# Mutating an antibody against a flavodoxin surface

The antibody Fv in this study covered a patch of a Eubacteriales flavodoxin where helices, a strand and neighbouring loops presented hydrophobic side chains alongside charged ones. All structures and binding outcomes described here were computed predictions, and none was measured experimentally.

Target sequence: MLKCAIIYTSLNDNTRRLAEVMSQALPPGQCIYLGRPHSDALAADVIFWGNNAGDRSENTVDFYEKAMKANKIVVPYGDTCYGGGKDMYAIGGFANNVMSNAEKILRKAKE

Starting antibody: VH: EVQLVESGGGLVQPGGSLRLSCAASGFLFINYDMHWVRQAPGKGLEWVAATRVIDGTTTYADSVKGRFTISADTSKNTAYLQMNSLRAEDTAVYYCARSDPLYGHLFAYWGQGTLVTVSS VL: DIQMTQSPSSLSASVGDRVTITCRASQSVGNSLAWYQQKPGKAPKLLIYSASSLQSGVPSRFSGSRSGTDFTLTISSLQPEDFATYYCQQYSSGATFGQGTKVEIK

The predicted pose of the binder on its target:
């Protein structure tokens, strides 16, 4: 079973709230990290990325670049992206749908 | 090496339809946004449409809303532009481009372009 | 709706000249401004992003600057391979390109 991490930056309380609802909507044990960017989150297969479009701090960019180079599936959510899961009532379904499809997508992309 | 290869351009009559393809390779397709940007002969660049591959979210320029549909197929690593109700002013080279969601609509990678000519 | 007004429409210059192209946004775009180079029959190539950041692999003779809503691309010493059309593009809200500046020899 693939694991996920849920990342938020401290720029938007709505994004943090969405992250908390998301973690509660996923099967127990599937979310291995919930919080700000941190190397522990790189153990996950899927990174839910909750970043206000304005946060370009070195730590945030460094974490994102590492996740992308490691071919983690990086999935934006929250109000500051131009799509994805931004609605508290839809965020659980969004996250579960991403996780249910991720194993096939990730394996095929590496072939 | 990131590669984007467009296909499907050609000659079509006004009111007709055409589907463009953009085959992507060298990167994890679902992590990026895919775009179409067009350039009429001798003219500048115009952004047309975008899709977020992971969730299928789409946006369109006003000039093409209701006529064009962008999509992506993760099993084929391919983005598409379905163009319906084509008009003479849609004549252009159509480029596909990739953007990184962190940076917004910033296009470091482009395909070679495919020509669409809408003429009687 | 953000409009990008680019000037001049074209210019003639010699190898070694300093070339300056300007672009004005109709409203604030912050530093979310890119410059592209396009040669005939080719896709655009990203030169500058974030108003002044040089894309990897782009020669250091290219530079970008911002003053409010006015943006400038400078080529410090024009080379033969720099004859091309240049576009600015805002990416603060969607993507809007300037109309382009054709840089011609002489």
């Amino acid at each position: 079973m693939l694991k996920c991490a849920i990342i938020y930056t401290s720029l938007n309380d709505n994004t943090r709230r969405l992250a908390e609802v998301m973690s509660q909507a996923l099967p127990p044990g599937q979310c291995i990290y919930l919080g700000r960017p941190h190397s522990d989150a790189l153990a996950a297969d899927v990174i839910f990325w909750g970043n206000n479009a304005g946060d370009r701090s070195e730590n945030t960019v460094d974490f994102y670049e590492k996740a992308m180079k490691a071919n983690k599936i990086v999935v934006p959510y929250g109000d500051t992206c131009y799509g994805g899961g931004k609605d508290m009532y839809a965020i659980g379904g969004f996250a579960n749908n991403v996780m249910s499809n991720a194993e096939k997508i990730l394996r095929k992309a590496k072939e | 090496e990131v590669q984007l290869v467009e296909s499907g351009g050609g000659l079509v009559q006004p009111g007709g339809s055409l589907r463009l393809s953009c085959a992507a390779s060298g990167f994890l397709f679902i992590n990026y946004d895919m775009h179409w940007v067009r350039q009429a002969p001798g003219k500048g660049l115009e952004w047309v449409a975008a899709t977020r591959v992971i969730d299928g979210t789409t946006t369109y320029a006003d000039s093409v809303k209701g006529r064009f549909t962008i999509s992506a197929d993760t099993s084929k690593n391919t983005a598409y532009l379905q163009m319906n109700s084509l008009r003479a002013e849609d004549t252009a080279v159509y480029y596909c481009a990739r953007s990184d969601p962190l940076y917004g609509h910033l296009f470091a990678y482009w395909g070679q372009g495919t020509l669409v000519t809408v003429s009687s | 709706d953000i409009q990008m007004t680019q000037s001049p429409s074209s210019l003639s210059a010699s190898v070694g000249d300093r070339v300056t192209i300007t672009c004005r946004a109709s409203q604030s775009v912050g530093n979310s401004l890119a410059w592209y180079q396009q040669k005939p029959g080719k896709a655009p190539k990203l030169l500058i992003y974030s108003a002044s950041s040089l894309q990897s692999g782009v020669p250091s003779r290219f530079s970008g600057s911002r003053s409010g809503t006015d943006f400038t691309l400078t080529i410090s010493s024009l080379q033969p391979e720099d004859f091309a059309t240049y576009y600015c593009q805002q990416y603060s809200s969607g993507a809007t390109f300037g109309q382009g500046t054709k840089v011609e020899i002489k």

The prefixes H: and L: mark the antibody's heavy and light chains, each numbered sequentially, and unprefixed residues belong to the target.

Initially, CDR-H1 lay against Met68, Asn71, Ile73 and Ile105, with H:Asn31 hydrogen-bonded to the target backbone. CDR-H2 covered residues including Val75, Pro76 and Tyr82, while CDR-H3 reached Arg56, Tyr64 and Glu65. Each round mutated the parent sequence, meaning the best design so far.

## Round 1: Valine at H:52, serine at L:95

Valine in place of H:Arg52, with serine in place of L:Ala95, was predicted to boost binding, and both entered the parent sequence. Valine gave up the arginine's contacts with Pro76 and Tyr82, while L:95 made no lasting contact before or after. Elsewhere, H:Leu102 gained Val61 and H:Ile30 lost Ile73. These changes did not clearly explain the benefit.

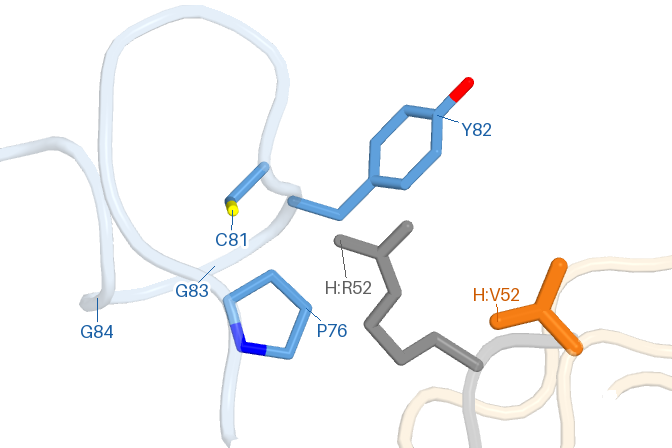
Valine (orange) in place of H:Arg52 (gray), with target residues including Pro76 and Tyr82 (blue). Each close-up shows one of several predicted models, with close polar atoms joined by dashes; the text counts only contacts that most of the models share.

## Round 2: Phenylalanine at H:102, leucine at H:103

Phenylalanine in place of H:Leu102 and leucine in place of H:Tyr103 greatly diminished predicted binding and were discarded. The phenylalanine kept Val61 and Tyr64 and added Trp49 and Arg56. Leucine, however, could not reproduce the tyrosine's hydrogen bond to Glu65 and only grazed Arg56, a loss that may have outweighed the added packing.

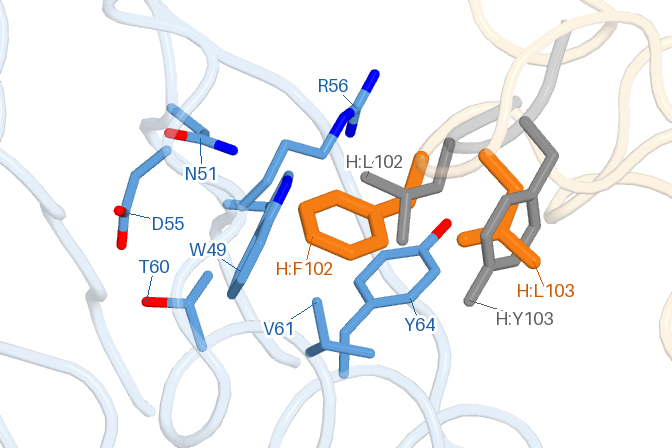
Phenylalanine in place of H:Leu102 and leucine in place of H:Tyr103, with Trp49, Arg56 and Tyr64.

## Round 3: Arginine at H:30

Arginine in place of H:Ile30 was predicted to diminish binding sharply, so isoleucine stayed. It had rested against Ile105, a hydrophobic partner probably ill suited to a long, charged side chain. The mutant could not be placed reliably on the target.

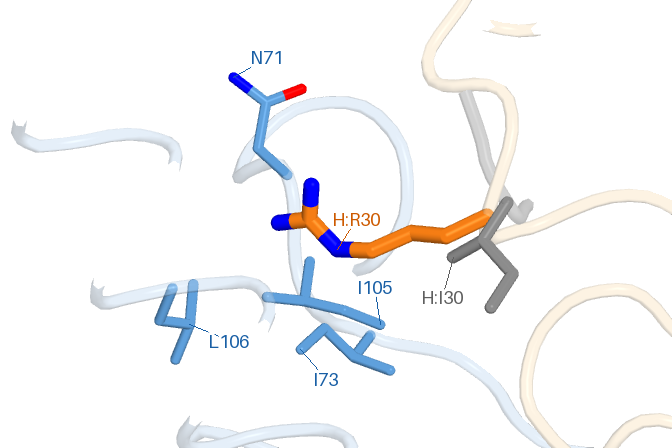
Arginine in place of H:Ile30, with Ile73 and Ile105.

## Round 4: Phenylalanine at H:32 and H:102, glycine at L:93

Phenylalanine in place of both H:Tyr32 and H:Leu102, with glycine in place of L:Ser93, boosted predicted binding and gave a new parent sequence. H:32 still lay against Met68, and L:93 remained without a stable partner.

Where leucine had touched Val61 and Tyr64, H:Phe102 also reached Trp49, Thr60 and Arg56, forming a backbone hydrogen bond with the last. The broad ring plausibly filled this partly aromatic site better, this time with H:Tyr103 intact, although the mutations were not tested separately.

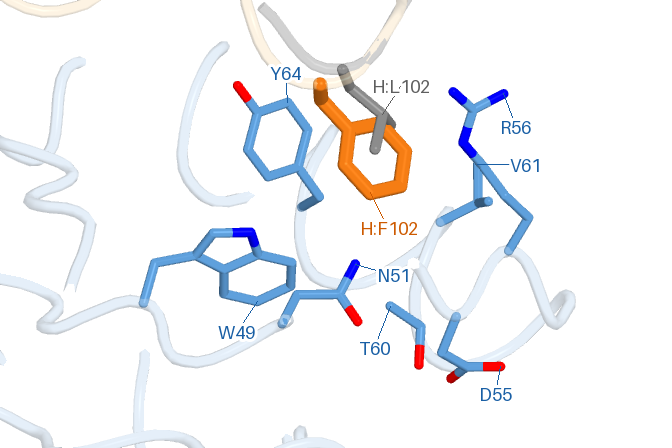
Phenylalanine in place of H:Leu102, with Trp49, Arg56, Thr60, Val61 and Tyr64.

## Round 5: Arginine at H:28, histidine at H:30, tyrosine at H:102

This round combined arginine in place of H:Leu28, histidine in place of H:Ile30 and tyrosine in place of H:Phe102. Predicted binding was greatly diminished, and none was kept. Each mutation added polarity at a largely hydrophobic contact, including that of H:Leu28 with Ile73 and Ala109. With no dependable model of the complex, the cause remained uncertain.

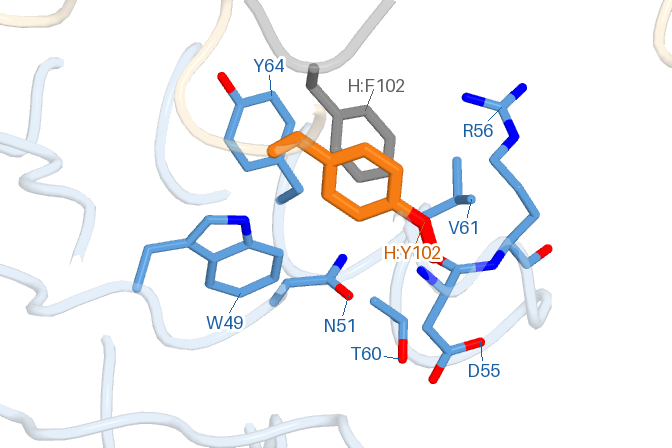
Tyrosine in place of H:Phe102, with Trp49, Arg56 and Tyr64.

## Round 6: Proline at H:104

With proline in place of H:Gly104, binding was predicted to diminish steeply, and glycine was retained. Neither residue consistently touched the target, yet the antibody shifted, separating H:Leu28 from Ile73 and breaking the hydrogen bond between H:Tyr103 and Glu65. Proline may have prevented a loop conformation that flexible glycine allowed.

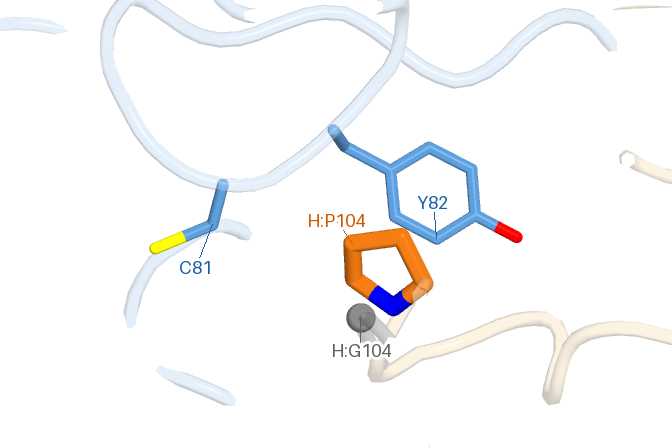
Proline in place of H:Gly104, with Cys81, Tyr82 and the old binder superimposed on the new pose.

## Round 7: Leucine at H:103

Leucine in place of H:Tyr103, now alone, greatly diminished predicted binding and was rejected. Both the hydrogen bond and the packing with Glu65 vanished, leaving a glancing contact with Arg56. The antibody moved, and new contacts with Ile73, Gly83 and Val98 did not compensate. This supported the inference that losing the tyrosine had undermined round 2.

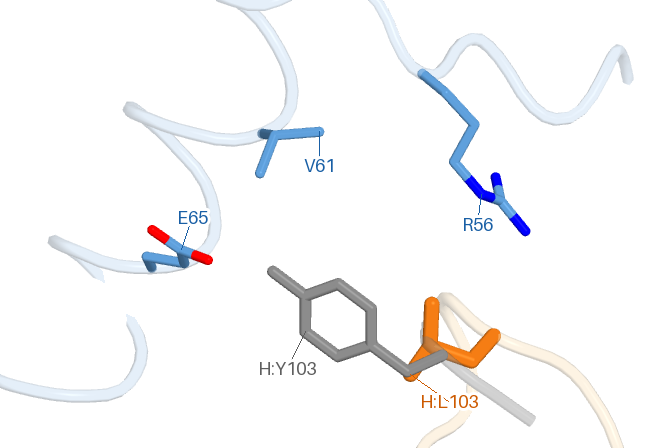
Leucine in place of H:Tyr103, with Arg56, Val61 and Glu65.

## Round 8: Asparagine at H:27, phenylalanine at H:100

Asparagine in place of H:Phe27 and phenylalanine in place of H:Asp100 were predicted to diminish binding severely and were dropped. The aspartate had hydrogen-bonded to Tyr64, despite sitting near the like-charged Glu65. H:Phe27 had no persistent target contact but may have supported its own loop. Either loss could have mattered, and the mutant's placement was too uncertain to decide.

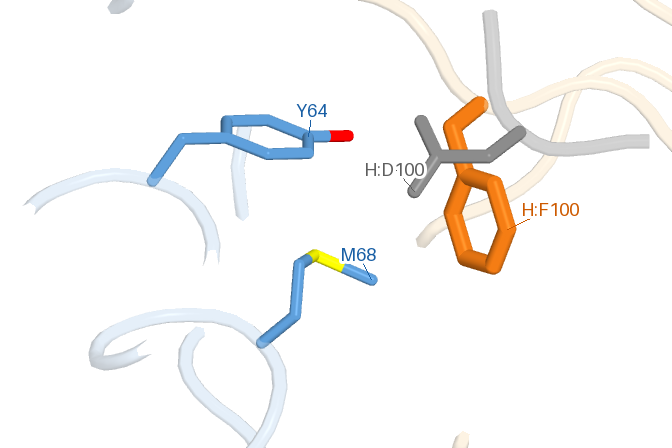
Phenylalanine in place of H:Asp100, with Tyr64 and Met68.

## Round 9: Isoleucine at H:101, glutamate at H:102

Pairing isoleucine in place of H:Pro101 with glutamate in place of H:Phe102 strongly diminished predicted binding, leaving the parent sequence unchanged. The new contacts looked attractive: isoleucine met Pro76, while glutamate hydrogen-bonded to Trp49 and Asn51 and formed a salt bridge with Arg56. Packing against Thr60 and Val61 disappeared, however. Burying a charge, or losing proline's rigidity, may have cost more than the new bonds returned.

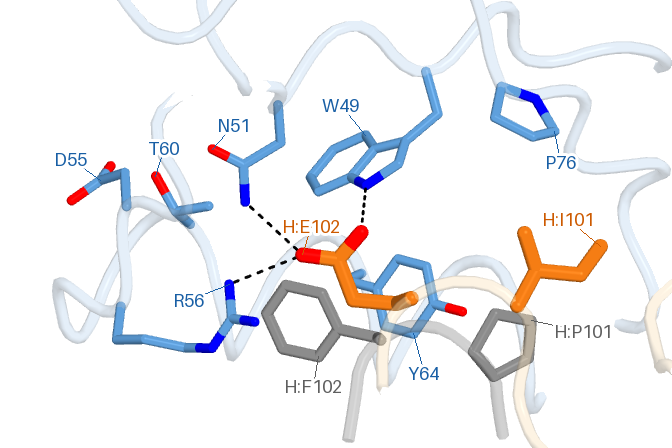
Isoleucine in place of H:Pro101 and glutamate in place of H:Phe102, with Trp49, Asn51, Arg56 and Pro76.

## Round 10: Phenylalanine at H:54, histidine at H:103

Phenylalanine in place of H:Ile54, together with histidine in place of H:Tyr103, was predicted to diminish binding, and neither was adopted. H:54 kept its contact with Val75, whereas histidine settled against Tyr64 instead of bonding to Glu65. The shorter side chain may have been unable to reach the carboxylate.

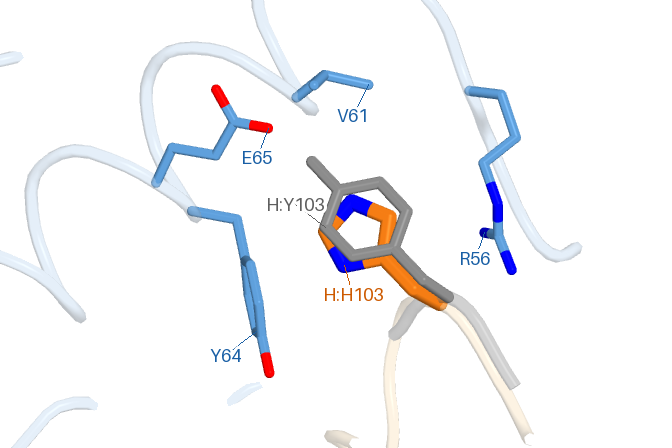
Histidine in place of H:Tyr103, with Tyr64 and Glu65.

## Round 11: Glutamate at H:28, histidine at H:103

Glutamate in place of H:Leu28 accompanied histidine in place of H:Tyr103. The pair greatly diminished predicted binding and was set aside. Glutamate lost Ile73 and Ala109 and merely brushed Asn71, as might be expected of a charge beside nonpolar groups. Histidine again missed Glu65, and the antibody shifted, losing hydrogen bonds to Tyr64 and Arg56 while gaining contacts elsewhere.

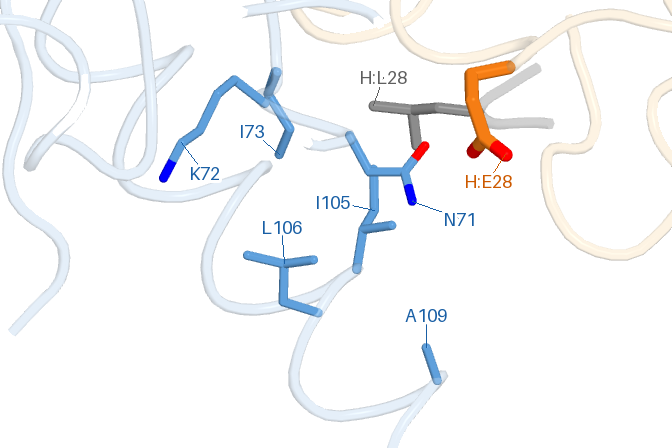
Glutamate in place of H:Leu28, with Asn71, Ile73 and Ala109.

## Round 12: Proline at H:28, leucine at H:102

Proline in place of H:Leu28 and leucine in place of H:Phe102 were predicted to diminish binding sharply, so the parent sequence stood. No trustworthy arrangement of the complex emerged. Because earlier designs had accommodated H:Leu102, distortion of CDR-H1 by proline was a plausible contributor.

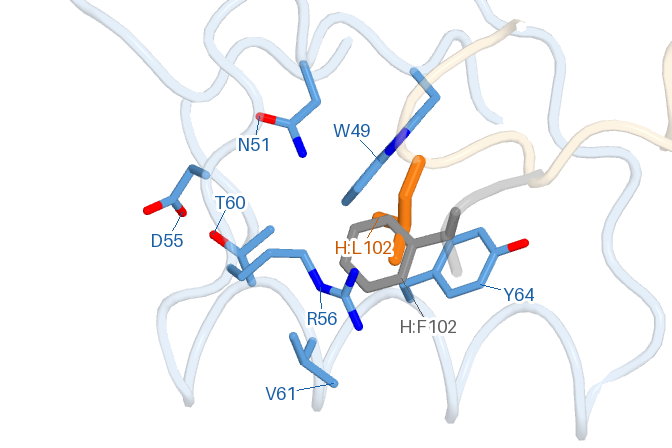
Leucine in place of H:Phe102, with Trp49, Val61 and Tyr64.

## Round 13: Isoleucine at H:33

Isoleucine in place of H:Asp33 greatly diminished predicted binding and was not kept. Neither the parent sequence's aspartate nor its replacement held a stable target contact, but the antibody moved and H:Leu28 lost Ile73. The effect was probably indirect, perhaps through loop shape.

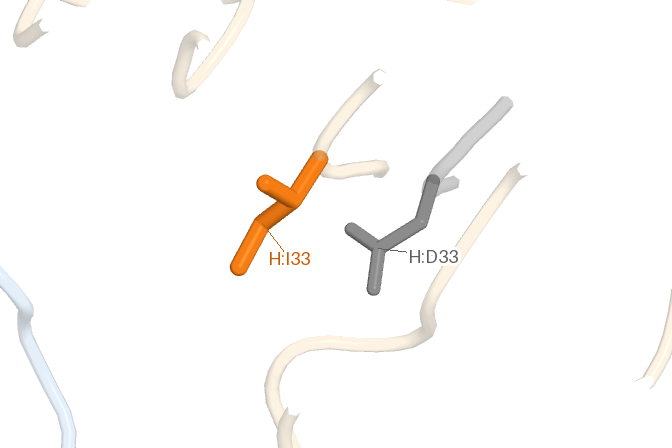
Isoleucine in place of H:Asp33, with no target residue near enough to be drawn.

## Round 14: Methionine at H:54

Methionine in place of H:Ile54 was predicted to boost binding and joined the parent sequence. Both side chains lay against Val75, and H:Phe102 lost Thr60, so the contacts offered no clear explanation. Flexible, unbranched methionine may have fitted the strand more comfortably.

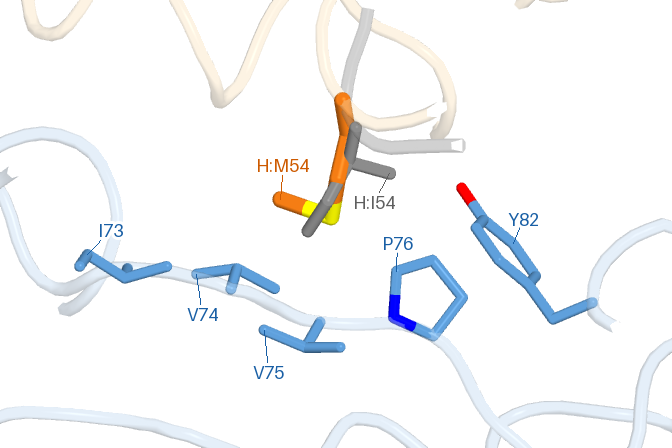
Methionine in place of H:Ile54, with Val75, Pro76 and Tyr82.

## Round 15: Isoleucine at H:54, leucine at H:102

With isoleucine in place of H:Met54 and leucine in place of H:Phe102, predicted binding diminished greatly, and both reversions were rejected. Isoleucine touched Val75 and Pro76. Leucine kept Arg56, Val61 and Tyr64 but missed Trp49, and H:Tyr103 lost its packing against Glu65. The decline exceeded the gain from methionine in round 14, suggesting that the ring at H:102 mattered too.

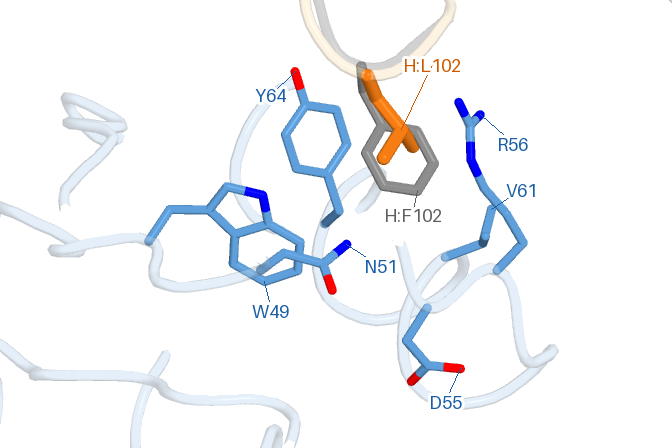
Leucine in place of H:Phe102, with Trp49, Arg56, Val61 and Tyr64.

## Round 16: Isoleucine at H:28, threonine at H:52

Isoleucine in place of H:Leu28 and threonine in place of H:Val52 were predicted to diminish binding strongly and were discarded. H:28 kept Asn71 but exchanged Ile73 for Ala109, while H:52 still lacked a lasting partner. Side-chain branching may have mattered, but such small contact changes did not fully explain so large a loss.

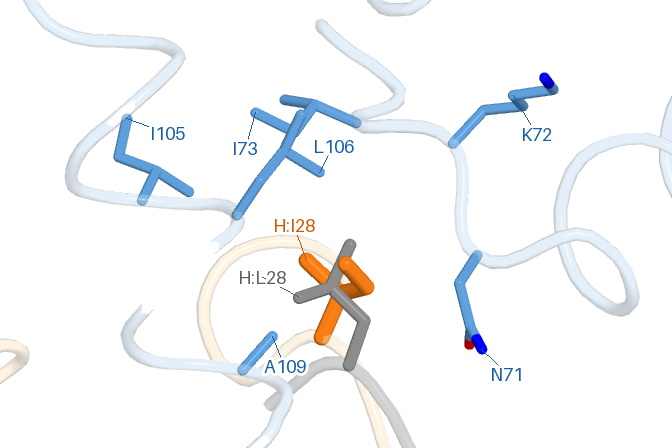
Isoleucine in place of H:Leu28, with Asn71, Ile73 and Ala109.

## The resulting design

The best design came from round 14 and carried H:Phe32, H:Val52, H:Met54, H:Phe102, L:Gly93 and L:Ser95. Together these mutations were predicted to boost binding greatly over the starting antibody, and the interface was modelled with confidence.

Final sequence: VH: EVQLVESGGGLVQPGGSLRLSCAASGFLFINFDMHWVRQAPGKGLEWVAATVVMDGTTTYADSVKGRFTISADTSKNTAYLQMNSLRAEDTAVYYCARSDPFYGHLFAYWGQGTLVTVSS VL: DIQMTQSPSSLSASVGDRVTITCRASQSVGNSLAWYQQKPGKAPKLLIYSASSLQSGVPSRFSGSRSGTDFTLTISSLQPEDFATYYCQQYSGGSTFGQGTKVEIK

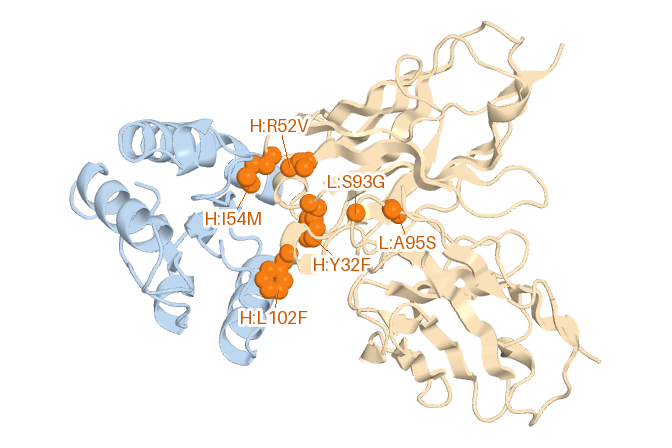
The final complex, with flavodoxin in pale blue, the antibody in pale orange and mutated side chains as orange spheres.

## What this surface asked of a binder

The predictions favored an interface carried by the heavy chain. In CDR-H3, this meant a nonpolar aromatic ring at H:102 among Trp49, Arg56, Val61 and Tyr64, tyrosine at H:103 to bond with Glu65, and retention of H:Asp100 against Tyr64.

In CDR-H1, the favored design kept aliphatic side chains, with H:Leu28 against Asn71 and Ile73 and H:Ile30 against Ile105. H:Phe32 covered Met68, and H:Asn31, which was never varied, hydrogen-bonded to the backbone of Lys72 and Val74. In CDR-H2, methionine was preferred at H:54 beside Val75.

The predictions disfavored arginine at H:30, leucine at H:103, proline at H:104 and isoleucine at H:33, the last two despite having no lasting target contact. Combined mutations also argued, less directly, against replacing H:Leu28, shortening H:103 to histidine or adding polarity at H:102, even when new hydrogen bonds appeared.